The target is an ArsR/SmtB family transcription factor from Haladaptatus, possibly a single domain of it.

Target sequence: MVQSESRRLDAVFSALSDRKRRRIIDHLSKETDGTATVSELAALSDDPTHSQVHLRHVHLPRLNETKLVEYDARSETVRYRGNQSLEKVISCCLDSDPAL

Starting antibody Fv, with each chain numbered sequentially: VH: QVQLQQSAAELARPGASVKMSCKASGYTFTDYEMHWVKQRPGQGLEWIGYIVPQSGYTEYNQNFKDKTTLTADKSSSTAYMQLNSLTSEDSAVYYCARVDILRQEYYWGQGTLVTVSA VL: DIVLTQSPASLAVSLGQRATISCRASESVTEGRVSFLNWFQQTPGQPPKLLIYGASNLASGVPARFSGSGSGTDFSLNIHPMEEDDTAMYFCQQSYGGSYTFGGGTKLEIK

Structure prediction before any mutation:
């Protein structure tokens, strides 16, 4: 159990080490149904050039591997799943980021 | 089985246009990006761009954005690439490839040879 | 665009020996612990085939004699032991930038 949670933390910290991914998670966690389209999430970027490309090819794969989000290709939406045991860590991470 | 069947070889004159197809089977067409890649004889690979068949979103290599148009027909599970204003530099094999972004998997078509000659 | 420089351009290796191909990126293709660097094999008259994804992960159906390593800007593909069927062109490819790019290729032959 302890080792499993340590690996889970490592994966989450790795994914949240990037400000753009933190912005995505913050946005999703504040949505009523926890969802947003790829287009909406790409619009959060400070750099609109290649923002959808980076979202699709870099950020979504990184977030998906943590199981914090799910991607639905049919509707092109991302849903926040979170992690019940890690919610405090995630919240603290997001609350500490001045850019959010 | 995932299969990408590309259209037959094209012989075209300079200045013309060609439109080639890539018909997908064995998977849900709208779940994956379709990428296009150019390879001139004896040379390396050049990425052209991709289309997201679900929404029609496209992204192009800057060198190809005035040369190519990518489209997709969801009802026939077919992606298309049109090449315009052909020159001898456009003579190449053109591949389509299905890319699973989340699993990092690639499946390639057999290629379409385009030959541009006067 | 991120430029990928492969070396050598051509390599001849005896059966059973080790072949090593390198790929250098003009800027990092690694984000955190994940490298957006793939290796493809292409035999004449065939489409490319994915060998390695994420710098070091073997693609489905690829023999264990293929391996990849590296991070940041420096990457390697290793083939050991070299077999006759490994005669082909090899390309690295990055998927981090706004445009995917390929290395110039390495022709690998049996010595």
């Amino acid at each position: 159990m302890v080792q499993s949670e340590s690996r889970r933390l490592d994966a989450v910290f790795s994914a949240l080490s990037d400000r753009k991914r933190r912005r995505i998670i913050d946005h999703l966690s504040k949505e009523t149904d926890g969802t947003a389209t790829v287009s909406e999430l790409a619009a959060l970027s400070d750099d609109p050039t290649h923002s959808q490309v980076h979202l699709r090819h870099v950020h979504l794969p990184r977030l998906n591997e943590t199981k914090l989000v799910e991607y639905d290709a049919r509707s092109e939406t991302v849903r926040y799943r979170g992690n019940q045991s890690l919610e405090k860590v995630i919240s603290c991470c997001l609350d500490s980021d001045p850019a959010l | 089985q995932v299969q990408l069947q590309q259209s037959a070889a094209e012989l075209a004159r300079p200045g013309a246009s060609v439109k080639m197809s890539c018909k997908a089977s064995g998977y849900t067409f709208t779940d994956y990006e379709m990428h296009w890649v150019k390879q001139r004889p004896g040379q390396g690979l050049e990425w052209i761009g991709y289309i997201v068949p679900q929404s029609g979103y496209t992204e192009y290599n800057q060198n190809f954005k005035d040369k190519t148009t990518l489209t997709a027909d969801k009802s026939s599970s077919t992606a298309y690439m049109q090449l315009n204003s052909l020159t001898s530099e456009d003579s190449a094999v053109y591949y389509c490839a299905r890319v699973d972004i989340l699993r990092q998997e690639y499946y390639w078509g057999q290629g379409t040879l385009v030959t541009v000659s006067a | 665009d991120i430029v990928l420089t492969q070396s050598p351009a051509s390599l001849a290796v005896s059966l059973g020996q080790r072949a090593t191909i390198s790929c250098r990126a003009s800027e990092s293709v690694t984000e955190g612990r994940v490298s957006f660097l793939n290796w493809f094999q292409q035999t004449p008259g065939q489409p490319p085939k994915l060998l390695i994804y994420g710098a070091s992960n073997l693609a489905s159906g690829v023999p264990a004699r293929f391996s990849g390593s590296g991070s940041g800007t420096d990457f390697s593909l290793n083939i050991h032991p070299m077999e006759e069927d490994d005669t082909a062109m090899y390309f690295c490819q990055q998927s981090y930038g706004g445009s995917y790019t390929f290395g110039g290729g390495t022709k690998l032959e049996i010595k």

All structures and effects described here come from a predictive model, not from measurement, and real binding may differ.

The first variant is heavy p.Ile101Met, in CDR-H3, where the isoleucine rests against target Arg56 and His57. The predicted effect is strongly negative, and the starting design remains the current lead. The model can no longer place the antibody reliably, so there are no new contacts to read. Possibly this helical surface suits a compact, branched side chain better than a long, flexible one.

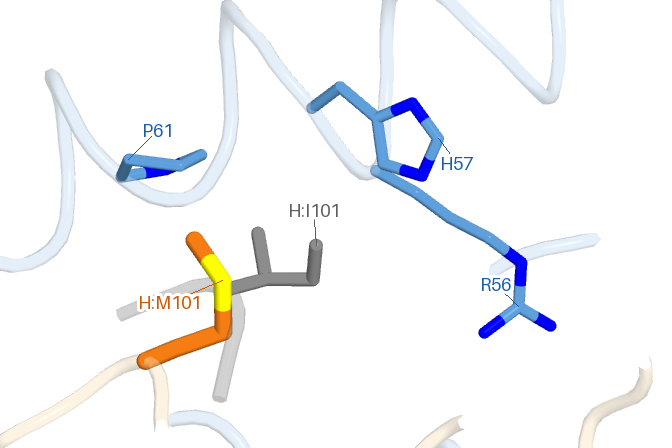
Heavy p.Ile101Met is overlaid on the earlier pose, with the old side chain gray, the new one orange, and target Arg56, His57 and Pro61 blue. These views use one predicted model apiece and draw its polar contacts as dashes; the text follows the consensus of the predictions, so the two can differ.

In CDR-L1, light p.Phe36Met replaces a ring that lies against target Val58 and Arg62. This variant is predicted to bind worse and is set aside. Methionine keeps the Val58 contact but loses Arg62, which suggests that the broad aromatic face spans the two residues better than a thin chain can.

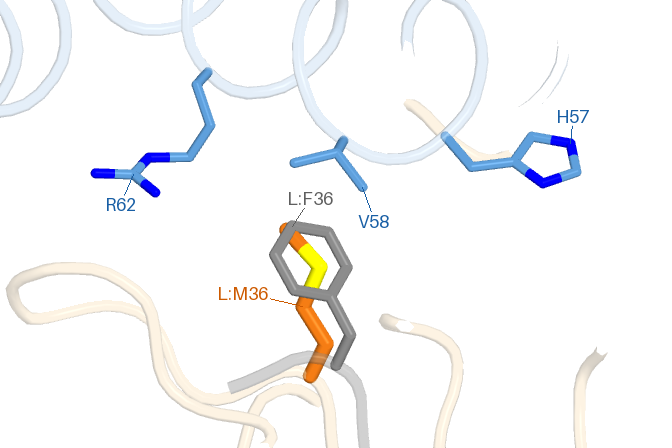
Light p.Phe36Met is shown with target His57, Val58 and Arg62.

Heavy p.Tyr50Trp/p.Val52Lys changes two CDR-H2 residues together. The tyrosine contacts target His57, while the valine only grazes target Arg56 and Glu76. The pair is expected to hurt badly and is dropped. No dependable binding mode emerges. Either the larger ring or a positive charge near Arg56 could be responsible, and this variant cannot separate them.

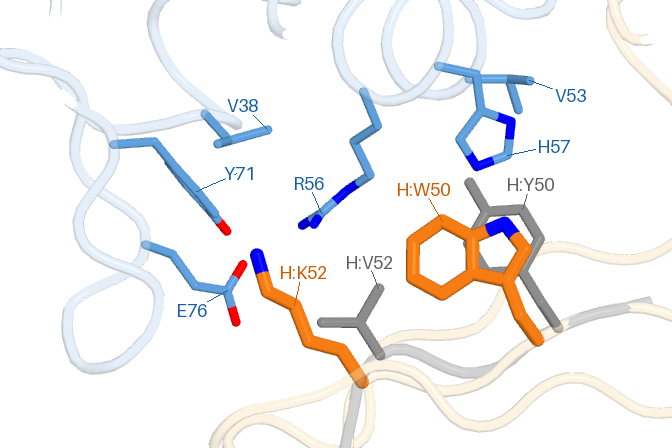
Heavy p.Tyr50Trp/p.Val52Lys is overlaid on the earlier pose, among target residues including Arg56, His57 and Glu76.

In the same loop, heavy p.Gln54Pro replaces a glutamine that leans on target Arg74 and hydrogen-bonds to its backbone. The predicted effect is positive, and this becomes the current lead. Proline gives up the hydrogen bond but sits against both Arg74 and Glu76, and heavy Val52 now settles onto target Glu76 too. Proline restricts the backbone, so it may hold the loop in a shape that fits this patch more closely.

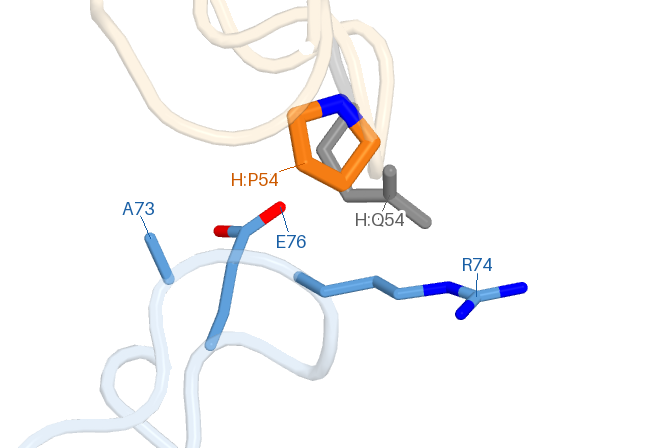
Heavy p.Gln54Pro appears beside target Ala73, Arg74 and Glu76.

Heavy p.Tyr57Phe removes the hydroxyl from a CDR-H2 ring in contact with target Gln52. Predicted binding is essentially unchanged, and the current lead keeps its tyrosine. Phenylalanine still meets Gln52, while heavy Glu59 gains hydrogen bonds to the backbone of target Gln52 and Val53 with no net benefit. The hydroxyl appears dispensable in this setting.

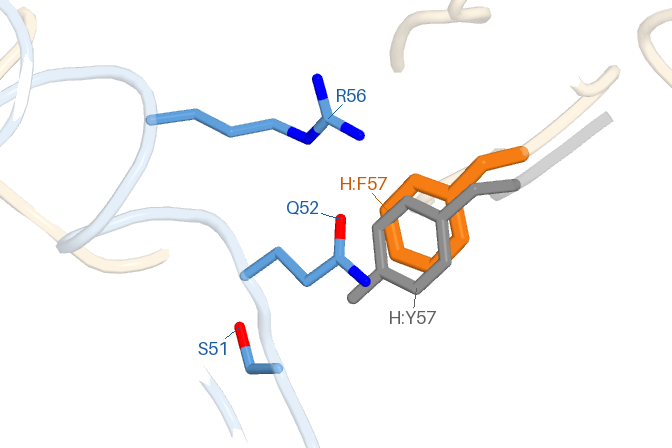
Heavy p.Tyr57Phe is drawn with target Ser51, Gln52 and Arg56.

Over in CDR-L3, light p.Tyr96His alters a residue that lies across target His54 and Val58 and makes a backbone hydrogen bond to His54. The variant is predicted to bind much worse and is not kept. Its placement on the target is uncertain. Histidine is aromatic, but perhaps too small and polar to cover the same surface.

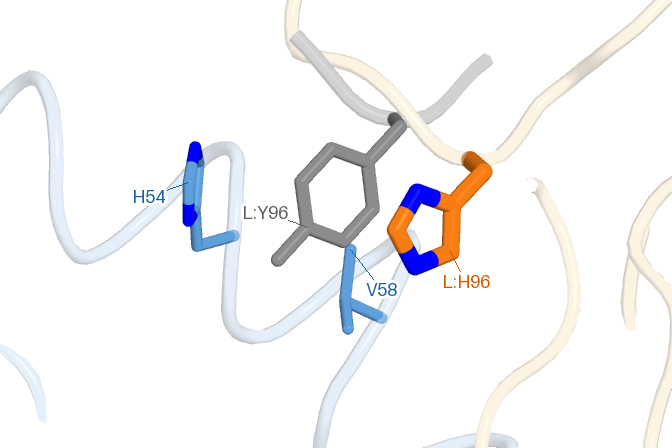
Light p.Tyr96His is shown with target His54 and Val58.

Light p.Tyr96Val puts a branched aliphatic residue in place of that same tyrosine over target His54 and Val58. Here too the predicted effect is strongly negative, so tyrosine stays. The model finds no convincing complex. Hydrophobicity alone seems insufficient, and since both substitutes could in principle make the backbone hydrogen bond, the reach of the tyrosine side chain probably matters.

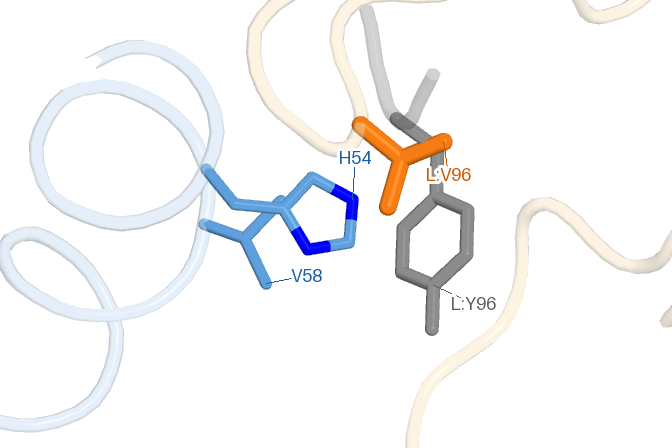
Light p.Tyr96Val is superposed on the earlier pose beside target His54 and Val58.

Heavy p.Glu59Asp/p.Ile101Leu shortens the CDR-H2 glutamate that touches target Val53 and moves the branch point of the CDR-H3 residue against target Arg56 and His57. Together the mutations are expected to hurt severely, and neither is retained. The docking becomes unreliable. Charge and hydrophobicity are conserved, which points to a need for exact length or shape at one or both sites.

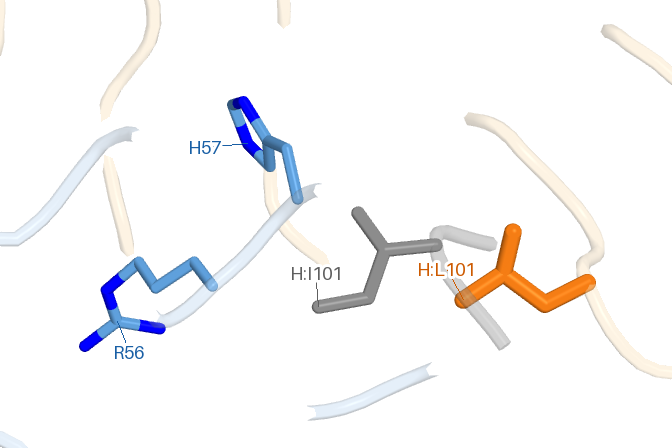
Heavy p.Ile101Leu is overlaid on the earlier pose with target Arg56 and His57.

Heavy p.Ser55Trp affects a CDR-H2 serine that hydrogen-bonds to target Glu76 through both backbone and side chain. This variant is predicted to bind far worse, leaving the current lead in place. No trustworthy contacts can be assigned. A small hydroxyl is a natural partner for a carboxylate, and an indole would remove it while probably crowding the site.

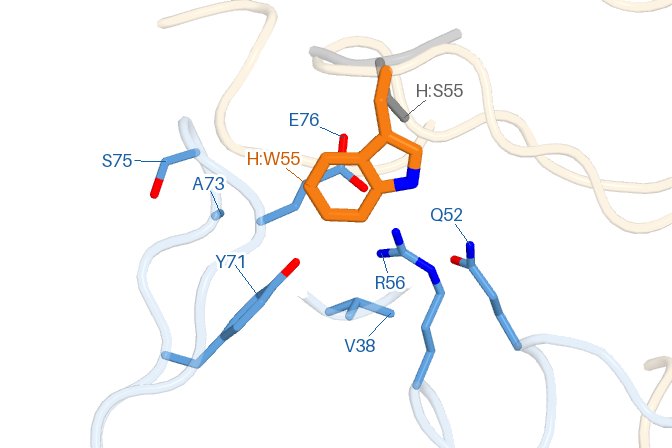
Heavy p.Ser55Trp is superposed on the earlier pose, among target residues including Arg56, Tyr71 and Glu76.

Light p.Gly97Asn adds a side chain in CDR-L3, where glycine just brushes target Val53 and His54. The predicted effect is markedly negative, and glycine is retained. Asparagine makes only a glancing contact, now with target His50. Such faint contacts do not explain so large a loss, though the loop may need a backbone conformation that favors glycine.

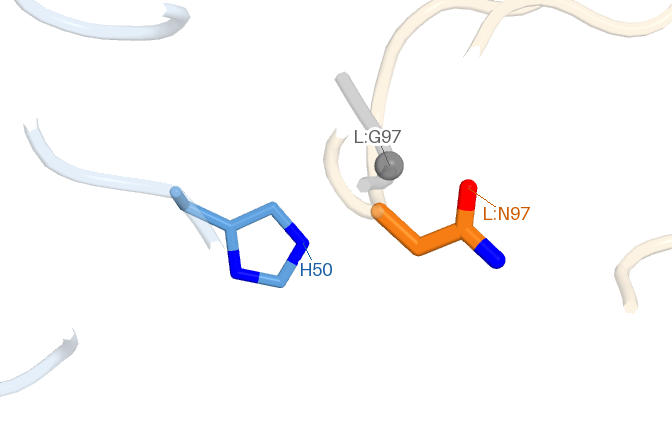
Light p.Gly97Asn is shown near target His50, with the old binder overlaid on the new pose.

With heavy p.Pro54Tyr, an aromatic residue replaces the CDR-H2 proline that sits against target Arg74 and Glu76. The mutation is expected to hurt greatly, so proline carries forward. The model cannot settle on an arrangement. As glutamine was workable here and proline better, the trouble may be the bulk of tyrosine on top of the lost backbone restraint.

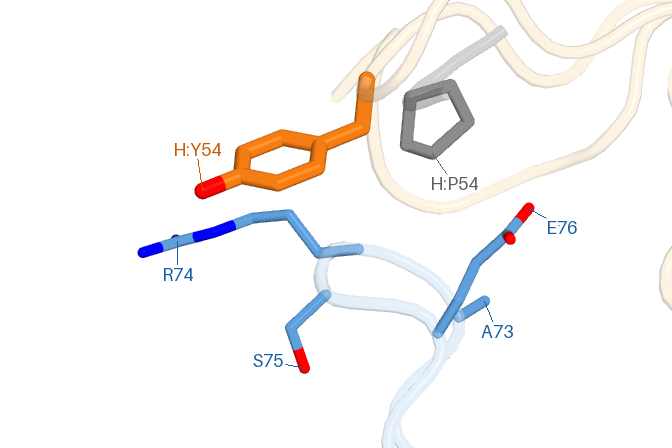
Heavy p.Pro54Tyr appears with target Ala73, Arg74, Ser75 and Glu76.

Heavy p.Ile101Gly/light p.Tyr96Gly strips a side chain from each CDR3, removing the isoleucine against target Arg56 and His57 and the tyrosine against target His54 and Val58. The variant is predicted to bind much worse and is discarded. It has no well-defined position on the target. Lost packing and looser loops are both plausible causes, but the share of each mutation is unknown.

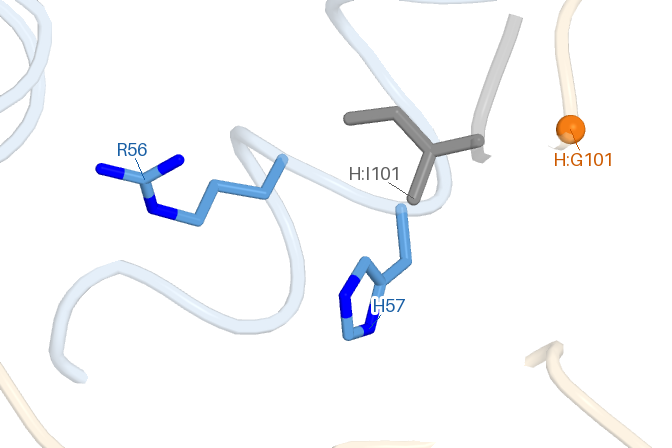
Heavy p.Ile101Gly is overlaid on the earlier pose beside target Arg56 and His57.

Light p.Phe36Val returns to the CDR-L1 ring that spans target Val58 and Arg62. The predicted effect is strongly negative, and phenylalanine stays. Unlike methionine, valine leaves no reliable model of the complex. The series suggests that reach matters, with methionine covering part of the ring's footprint and valine being too short.

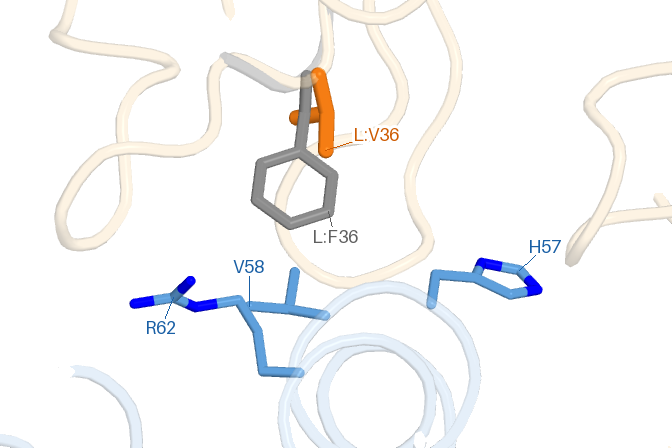
Light p.Phe36Val is superposed on the earlier pose with target His57, Val58 and Arg62.

Nearby in CDR-L1, light p.Val34Trp enlarges a residue that also rests on target Arg62. This is expected to hurt considerably and is not adopted. The resulting interface is too uncertain to interpret, but there may simply be no room for an indole beside the arginine.

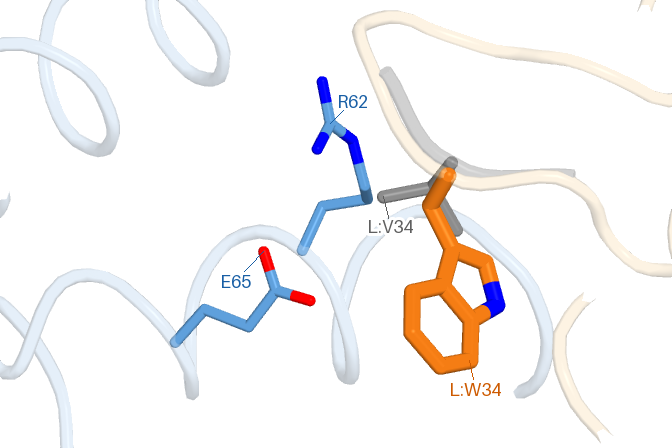
Light p.Val34Trp is overlaid on the earlier pose near target Arg62 and Glu65.

Light p.Glu31Asp shortens a CDR-L1 acid that forms salt bridges with target Arg21 and Arg62 while lying near the similarly charged target Asp18. The variant is predicted to bind better and becomes the current lead. Aspartate preserves both bridges and adds contact with target Val58. Asp18 remains close, so the gain more likely reflects a snugger, less mobile side chain than an escape from repulsion.

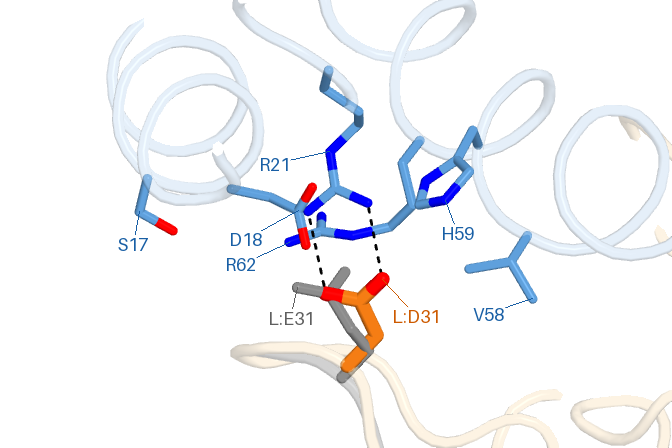
Light p.Glu31Asp is drawn with target residues including Asp18, Arg21, Val58 and Arg62.

Heavy p.Leu102Phe/light p.Tyr100Leu changes both CDR3 loops. The heavy leucine contacts target Pro61, Asn64 and Tyr71, while the light tyrosine lies against target His57 and hydrogen-bonds to it. The combination is expected to help, and both mutations enter the current lead. Phenylalanine keeps the old contacts and also reaches target Leu60, whereas the new light leucine loses the hydrogen bond and only skims His57. Fuller packing of a largely hydrophobic patch may outweigh that loss, although neither mutation is tested alone.

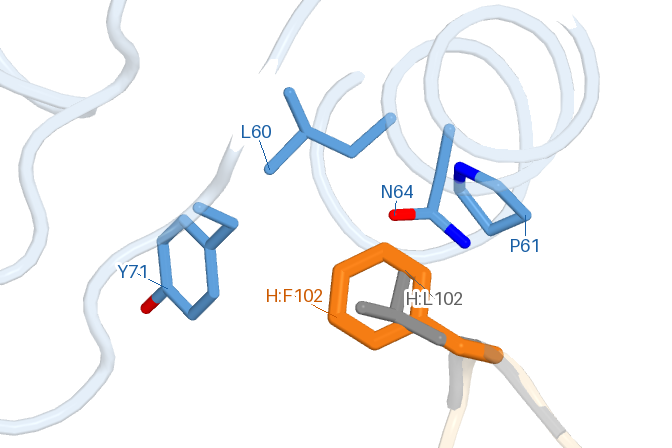
Heavy p.Leu102Phe is shown with target Leu60, Pro61, Asn64 and Tyr71.

Heavy p.Tyr50Trp now appears by itself, at a CDR-H2 tyrosine that contacts target Arg56 and His57 in the current lead. The predicted effect is strongly negative, so tyrosine is kept. Again no credible binding mode is found. Tryptophan is therefore enough to disrupt the modelled complex in this background without a lysine at heavy position 52, probably because its larger ring does not fit.

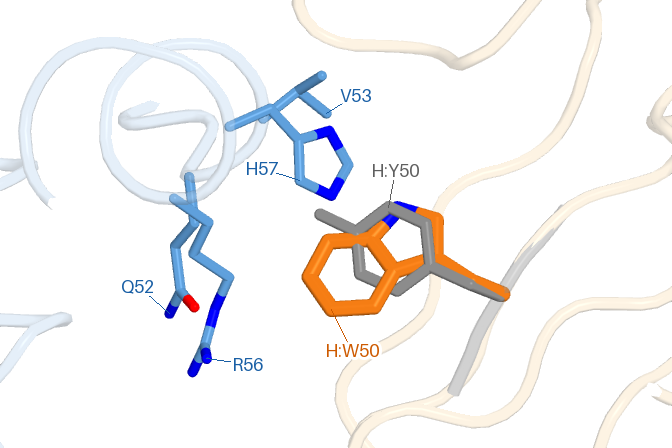
Heavy p.Tyr50Trp is superposed on the earlier pose with target Gln52, Val53, Arg56 and His57.

The best design overall carries heavy p.Gln54Pro/p.Leu102Phe and light p.Glu31Asp/p.Tyr100Leu. It is predicted to bind far better than the starting antibody, and its interface is modelled with confidence.

Final sequence: VH: QVQLQQSAAELARPGASVKMSCKASGYTFTDYEMHWVKQRPGQGLEWIGYIVPPSGYTEYNQNFKDKTTLTADKSSSTAYMQLNSLTSEDSAVYYCARVDIFRQEYYWGQGTLVTVSA VL: DIVLTQSPASLAVSLGQRATISCRASESVTDGRVSFLNWFQQTPGQPPKLLIYGASNLASGVPARFSGSGSGTDFSLNIHPMEEDDTAMYFCQQSYGGSLTFGGGTKLEIK

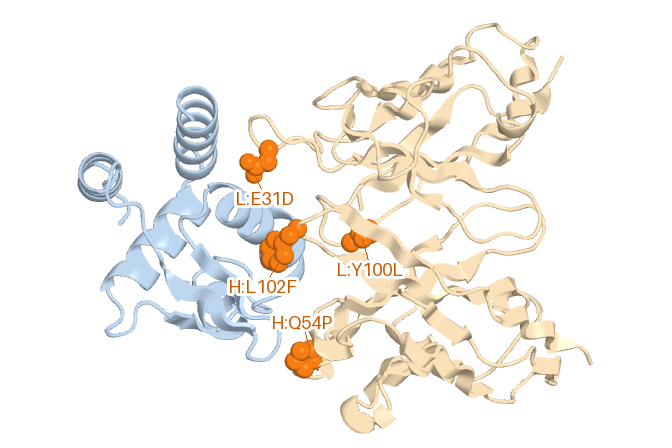
The whole final complex shows the target in pale blue and the binder in pale orange, with side chains that differ from the start as orange spheres.

The predictions favor a binder that closely fits the target's helical stretch from Gln52 to Asn64. On the heavy chain, that means Tyr50 and Ile101 against target Arg56, with Glu33 hydrogen-bonding to target His57. On the light chain, it means full-sized aromatic rings at Phe36 and Tyr96 around target Val58, and a short acid at position 31 bridging target Arg21 and Arg62. Heavy Phe102 suits the patch around target Leu60, Pro61 and Tyr71, at least when paired with light Leu100. Beside target Arg74 and Glu76, the preference is for compact residues, with a rigid proline at heavy position 54 and a hydrogen-bonding serine at 55.

The predictions argue against tryptophan at heavy positions 50 and 55 or light position 34, tyrosine at heavy position 54, methionine at heavy position 101 and asparagine at light position 97. They also disfavor shrinking light Phe36 or Tyr96. Fit appears to count for more than any tally of hydrogen bonds, since the favored variants extend their packing and preserve the salt bridges, sometimes at the cost of a hydrogen bond.